# Reading an Interface Swap by Swap: A Nanobody on Phospholipase C

## The chemical problem

The target is a phosphoinositide phospholipase C, an enzyme family that cleaves phosphoinositide lipids in membranes. The chain used here may be only one domain of it.

Target sequence: MGRILNPYSRAPPGPSTSLVGYPAPASPGPGLPISQDVLLMQKGTMMRKVRSKNWKKLRYFRLQEDGMTISHARQVGARAKASFSISDVETVRNGHESELLRSLAEEFPLEQGFTIVFHGRRSNLDLVANNVEEAQIWMKGLQLLVDFVTNMDQQERLDQYRAGWSQNGDQSH

The site poses a mixed problem. One target helix offers greasy side chains, Leu144, Phe148 and Met152, but sets acidic Asp147 and polar Asn151 and Gln155 among them. Beside it lie a loop, running through Leu32, Pro33, Ile34 and Ser35, and a short helix with Val38 and Leu39. A binder has to cover the grease without burying polar groups that lack partners.

The binder is a nanobody, numbered sequentially along the chain shown.

Starting binder: QVQLQESGGGLVQPGGSLRLSCAASGSVDGISFMGWYRQPPGKQREWVATILSGALELYADSVKGRFAISRDNAKNTVYLQMNDLKPEDTAVYYCNANAGKRLSWGQGTQVTVSS

The two are predicted to dock like this:
Amino acid sequence: MGRILNPYSRAPPGPSTSLVGYPAPASPGPGLPISQDVLLMQKGTMMRKVRSKNWKKLRYFRLQEDGMTISHARQVGARAKASFSISDVETVRNGHESELLRSLAEEFPLEQGFTIVFHGRRSNLDLVANNVEEAQIWMKGLQLLVDFVTNMDQQERLDQYRAGWSQNGDQSH
Amino acid sequence: QVQLQESGGGLVQPGGSLRLSCAASGSVDGISFMGWYRQPPGKQREWVATILSGALELYADSVKGRFAISRDNAKNTVYLQMNDLKPEDTAVYYCNANAGKRLSWGQGTQVTVSS
């Protein structure tokens, strides 16, 4: 899998109190499809990381400039505590599918919650966004990125099988 | 269903430039990303660049700083501007597009970089 660079290089302003409250970029006209989901993820937001009923911590999550790395820190501008690659993510689930988040439904609406499921034995990452709109932004944007990486991996496997069958010029997709 | 047609390939000297186009037709409203792959002679197809919905551009390390992907949604067309071309950029270039989790491919356009 090749390395991925994002020439879209501007660090977004840090979030103030809510992604939904920060000024939207100019609306794209027809012919300029700008998904605000990925751009808003690159600006980052404070979300609650949940490990148990009694362990819920605010962390600043953002998609890095490479478009493929999610990092989190204690606050805006702090050094990242940890990060993961989109390639580590198997799928994204809404909060209704998490037993832990369901057990907290009296504290927040489940529609604000979502779960990042990683490949292998890595523990799920349960998150609670500030509101339903931000949860949808992150779930949709993450799923788009996961779909892209999944398609790349599938194409590499298919190309390897085809290289085993044919050497010259009889390939079409 | 999305149909893709590449154009703009050709023969060019090292250091030269080419611009590839990929025109999408059919059910284009749901396209979430479009991109370029290439298959060098005798090698497996490799990823080159992708433009995601929202104008996020991703590039393979081997083309960073030399290639630029862009999209004209009014024409449903994606471009690959290739600058400072090298012999190792010789390949058939394929466009792809994802719509509704269905990936579509073009038929490819040949790029040959030779002195």

In the starting model, the binder's Phe33, Trp47, Thr50, Leu52 and Leu58 all lean on the target's Phe148. Binder Arg45 pairs with target Asp159, and binder Lys101 with target Asp147. Every structure and every verdict below is computed; nobody has measured binding. Each round changes the working design, meaning the best one so far, and all swaps are in the binder.

## The helix patch and its neighbors

The first round makes the swap L52W, in CDR2. The model predicts far worse binding, so the starting design remains the working design. Leu52 rests on the target's Leu144 and Phe148; with Trp52 the model finds no placement it can trust. Tryptophan is greasy too, so the likely trouble is its bulk.

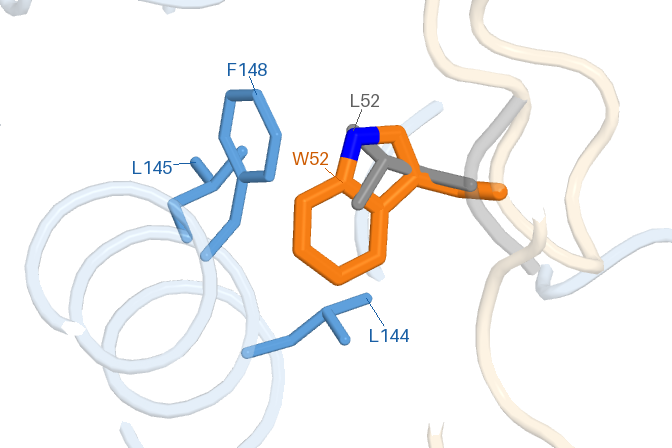
L52W laid onto the earlier design's pose, with the old side chain in gray, the new one in orange and target residues Leu144, Leu145 and Phe148 in blue. Throughout, dashed lines are the polar contacts of just the one model drawn; the description keeps to bonds found in a majority of the models.

Next comes F33W, in CDR1. This variant is more likely to bind, by the model, and becomes the working design. Phe33 touches the target's Phe148 and Asn151; Trp33 keeps both and adds Leu144 and Asp147. The wider aromatic surface probably helps. The pose shifts as well, and binder Lys101 loses its salt bridge with target Asp147, a loss that the prediction evidently tolerates.

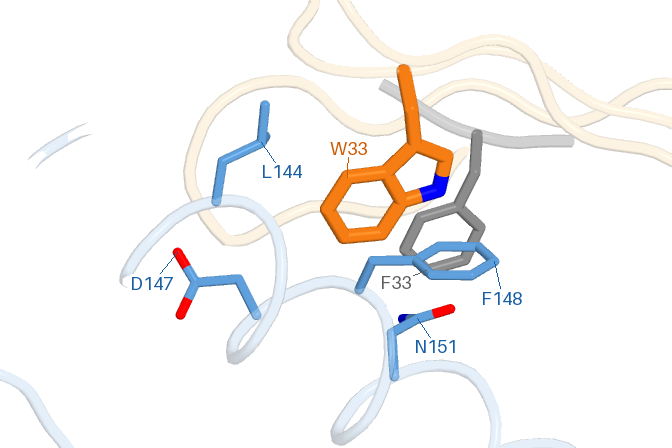
F33W, with target residues Leu144, Asp147, Phe148 and Asn151.

The third round turns to the far end of CDR2 with L56Y. It is predicted to bind far worse, and the working design stands. Leu56 sits against the target's Val38 and Gly67, and the tyrosine variant has no dependable pose. A bulkier side chain with a polar hydroxyl may not suit a place that leucine fills.

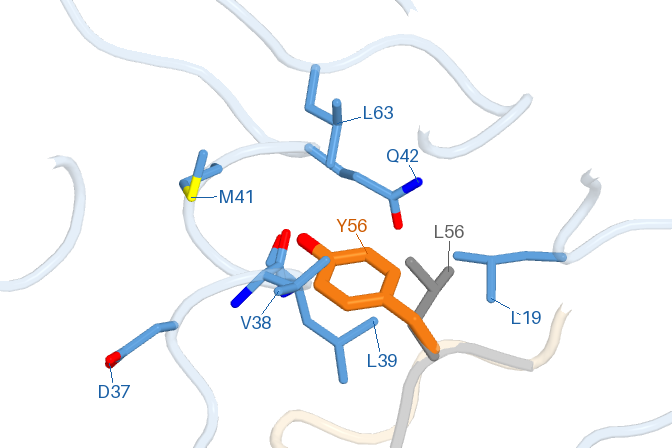
L56Y laid onto the earlier design's pose, with target residues Leu19, Asp37, Val38, Leu39, Met41, Gln42 and Leu63.

The same position then receives a smaller, polar residue: L56N. Again the predicted binding is far worse, and the swap is dropped. The contacts with target Val38 and Gly67 can no longer be placed with confidence. Asparagine is not too big, so size alone cannot explain both failures; a compact, greasy side chain is the simplest reading of what this spot prefers.

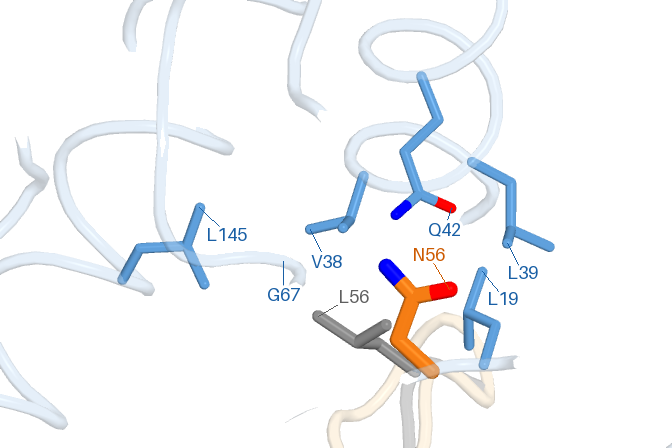
L56N laid onto the earlier design's pose, with target residues Leu19, Val38, Leu39, Gln42, Gly67 and Leu145.

Back at position 52, the swap is L52Y. By the model it is far less likely to bind, and the working design does not change. Since the shift that came with Trp33, Leu52 touches only Leu144 on the target, yet tyrosine still leaves the model without a reliable pose. As with tryptophan, a large ring is probably a poor fit.

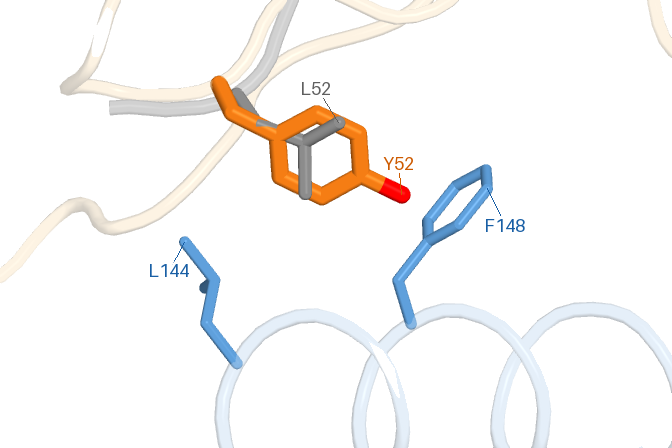
L52Y laid onto the earlier design's pose, with target residues Leu144 and Phe148.

One round makes two swaps together, W33L in CDR1 and S53H in CDR2. The pair is predicted to bind far worse and is set aside. Trp33 has its broad contact with the target's Leu144, Asp147, Phe148 and Asn151, while Ser53 only brushes target Ser35 and Leu144. No firm pose survives. Leucine gives up aromatic surface and histidine adds bulk, but the round cannot say which matters more.

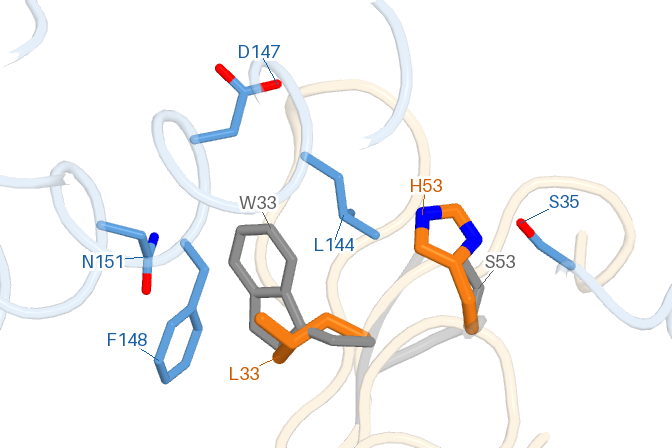
W33L and S53H laid onto the earlier design's pose, with target residues Ser35, Leu144, Asp147, Phe148 and Asn151.

## The CDR2 edge and the target loop

Position 52 returns with L52I. The prediction is far better binding, and Ile52 joins the working design. It touches the target's Leu144 and Phe148, where Leu52 had only Leu144. The pose moves too: binder Met34 reaches target Leu32, Ser53 meets Ser35 and Ala55 meets Leu39. Isoleucine is as greasy as leucine and no larger, merely branched differently, so shape is a plausible cause.

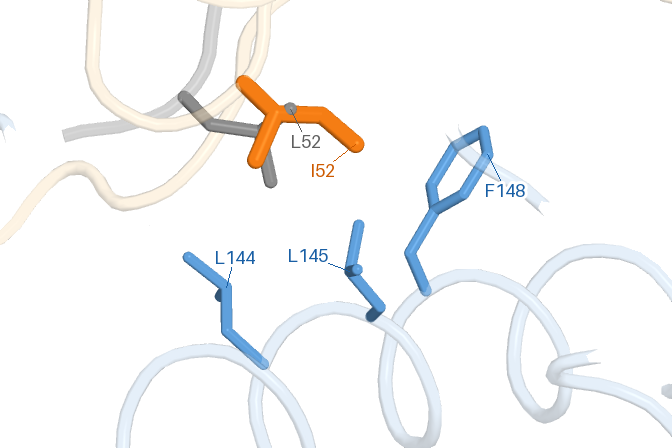
L52I, with target residues Leu144, Leu145 and Phe148.

Now S53A, next door. The model sees about the same chance of binding, so the working design keeps its serine. Residue 53 holds the target's Ser35 through a hydrogen bond between the two backbones, and Ala53 retains both that bond and the contact. A small side chain can change here without disturbing a bond that does not involve it.

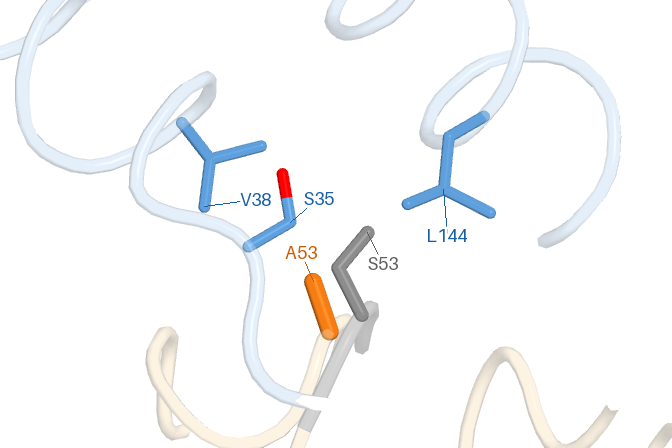
S53A, with target residues Ser35, Val38 and Leu144.

The following round pairs A55V in CDR2 with L103D in CDR3. Together they are predicted to bind better, and both are carried forward. Val55 stays on the target's Leu39 with a little more greasy surface. Asp103 replaces Leu103's contact with target Asn151 and Gln155 by hydrogen bonds to both, a sensible match for polar partners. Elsewhere the side chains of binder Ser53 and Asn73 gain hydrogen bonds to the backbones of target Ser35 and Leu32. How much each swap contributes is unknown.

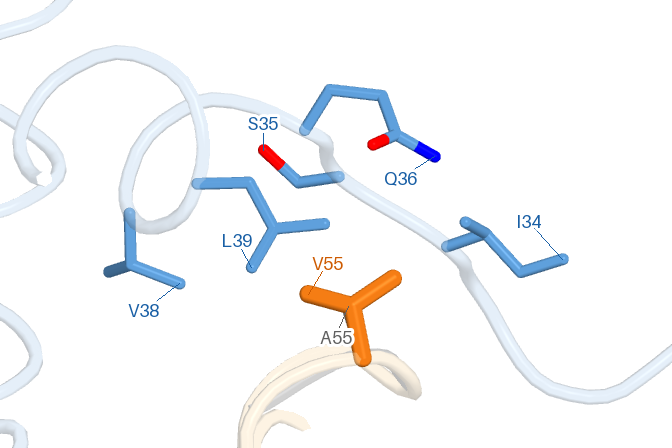
A55V, with target residues Ile34, Ser35, Gln36, Val38 and Leu39.

Then S53Y puts a large aromatic ring where serine was. It is far less likely to bind, by the model, and serine stays. Tyr53 loses the hydrogen bonds to target Ser35 and has only a faint touch on Leu144. The pose shifts: binder Gly54 now bonds to Ser35 through its backbone, and Val55 trades target Leu39 for Val38 and Leu144. Trp33 loses Leu144 and Met34 loses Leu32. Bulk at 53 probably forces this rearrangement.

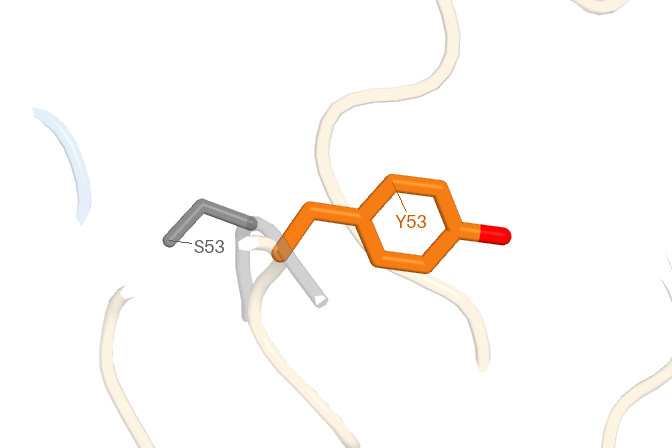
S53Y, with the old binder laid onto the new pose and no target residue close enough to be drawn.

## The CDR1 tip, CDR3 and their surroundings

The next pair is I31L in CDR1 and T50Y in CDR2. Predicted binding is far worse, and neither swap is kept. Leu31 settles on the target's Pro33, where Ile31 only grazed Leu32 and Pro33. Tyr50 still touches target Phe148, as Thr50 does, but binder Trp47 loses that residue. Crowding by the larger Tyr50 is possible; the contacts do not settle the cause or account for so large a drop.

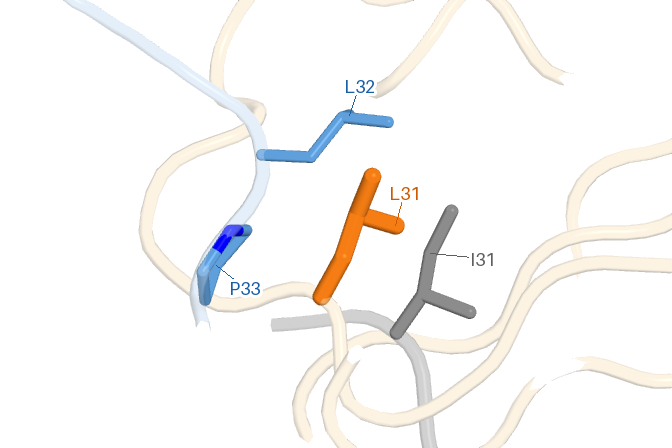
I31L, with target residues Leu32 and Pro33.

With G30R, a long, charged side chain replaces glycine in CDR1. The variant is predicted to bind worse, so glycine remains. Gly30 lies lightly against the target's Pro33, while Arg30 makes no lasting contact with the target. Binder Ser53 also loses its side-chain bond to the backbone of target Ser35. A charge that finds no partner is a likely, though unproven, part of the cost.

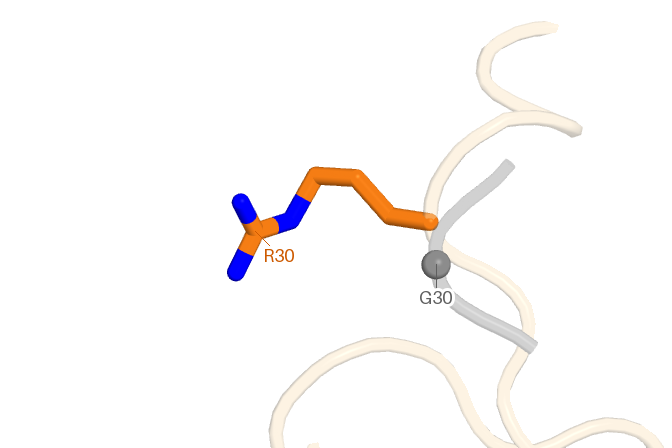
G30R, with no target residue close enough to be drawn.

A gentler change follows at position 31: I31V. The model rates it about level with the working design, which is left as it is. Val31 rests on the target's Leu32, and binder Val28 joins it there, while binder Asn73 loses its bond and contact with the same residue. These gains and losses may roughly cancel, and valine stays small and greasy like isoleucine.

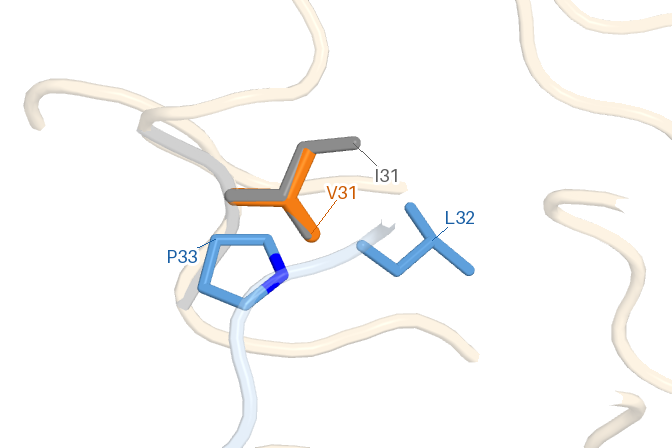
I31V, with target residues Leu32 and Pro33.

Another double swap combines D29S in CDR1 with S53A in CDR2. It is predicted to bind far worse, and the working design holds. Asp29 grazes the target's Pro33, and Ser53 bonds to Ser35; the variant has no credible pose in which to compare either. S53A made little difference alone in an earlier background, so suspicion falls on D29S, but no round tests that swap by itself.

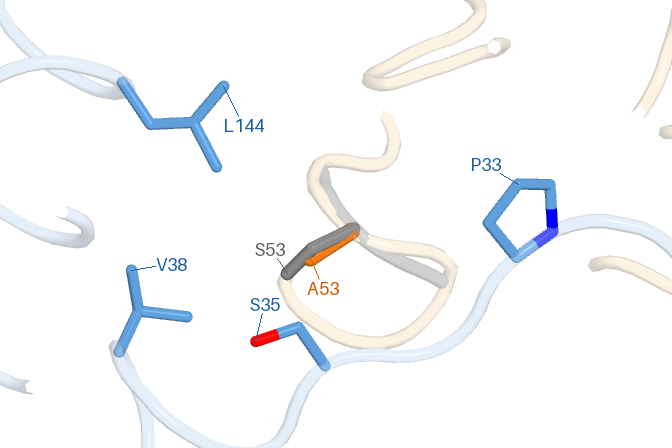
S53A laid onto the earlier design's pose, with target residues Pro33, Ser35, Val38 and Leu144.

S53A appears again, this time with D103N in CDR3. The predicted outcome is about the same, and nothing is carried forward. Ala53 keeps the backbone bond to target Ser35 but gives up the serine side chain's own bond. Asn103 keeps its hydrogen bond to target Asn151 and loses the one to Gln155. Both residues at 103 are polar and similar in size, which may be why the change costs so little.

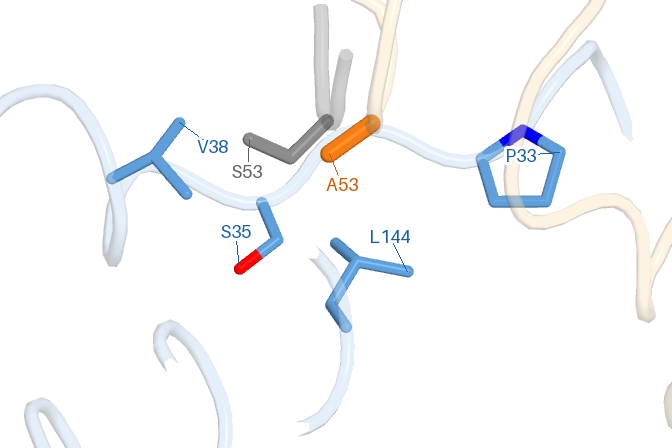
S53A, with target residues Pro33, Ser35, Val38 and Leu144.

At position 31 the swap is now I31R. By the model this binder is far less likely to bind, and isoleucine stays. Ile31 lies near the target's Leu32 and Pro33, and the arginine variant yields no pose worth trusting. A long, charged side chain is a poor match for two greasy neighbors.

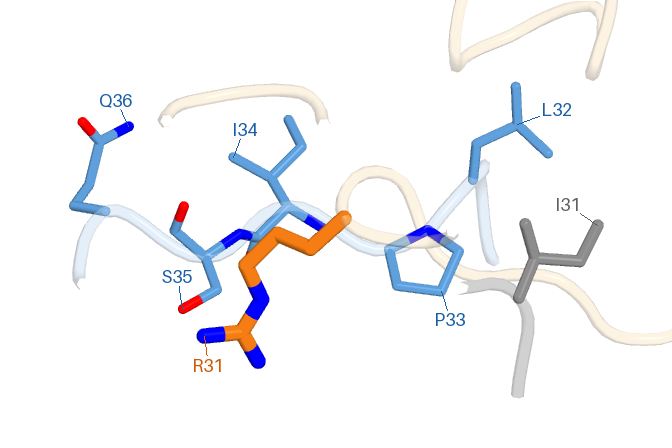
I31R laid onto the earlier design's pose, with target residues Leu32, Pro33, Ile34, Ser35 and Gln36.

The last round tries N98Q in CDR3. Predicted binding is about the same, and asparagine is retained. Both residues make only slight contact with the target's Asn151, and glutamine has the same polar group on a longer chain. Binder Tyr37 gains a contact with target Gln155, without visible benefit.

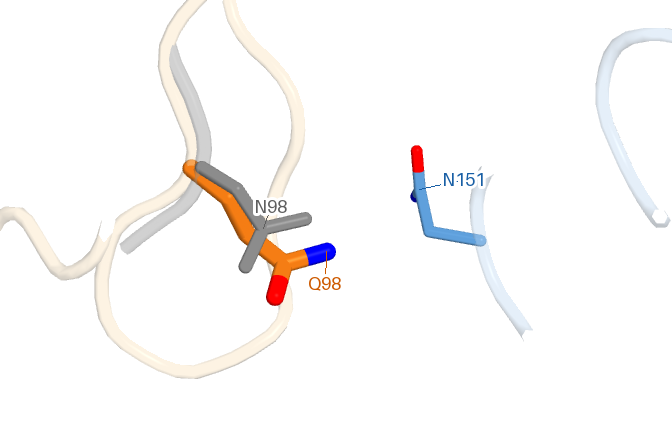
N98Q, with target residue Asn151.

The overall best is therefore the design that carries F33W, L52I, A55V and L103D. It is predicted to bind far better than the starting design.

Final binder: QVQLQESGGGLVQPGGSLRLSCAASGSVDGISWMGWYRQPPGKQREWVATIISGVLELYADSVKGRFAISRDNAKNTVYLQMNDLKPEDTAVYYCNANAGKRDSWGQGTQVTVSS

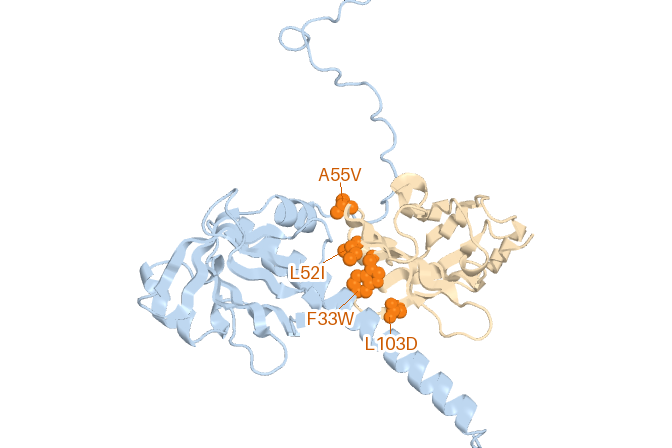
The whole final complex, with the target in pale blue, the binder in pale orange and the side chains that differ from the start as orange spheres.

## What this target wants from a binder

The predictions favor a greasy center over the target's Leu144 and Phe148. Position 33 does better with tryptophan than with phenylalanine. Position 52 wants a compact aliphatic side chain, isoleucine above leucine, and not a large ring. Position 56, against target Val38 and Gly67, favors leucine over both tyrosine and asparagine.

Along the target loop, position 53 should stay small: serine and alanine score alike, whereas tyrosine costs a great deal. Position 31 accepts isoleucine or valine but not arginine, and leucine there was tried only alongside T50Y. Glycine is preferred to arginine at 30. Valine at 55 is a reasonable choice, though its benefit was never separated from that of Asp103.

Near the target's Asn151 and Gln155, a polar residue at 103 looks suitable, with the same caution. Arg45, paired with target Asp159, and Trp47, on target Phe148 and Met152, are part of the final modelled interface, but neither was varied, so their importance is only inferred. In short, the predictions favor compact grease on grease, one broad aromatic at 33 and polar groups where they find partners; they warn against bulk at 52 and 53 and against arginine at the CDR1 tip.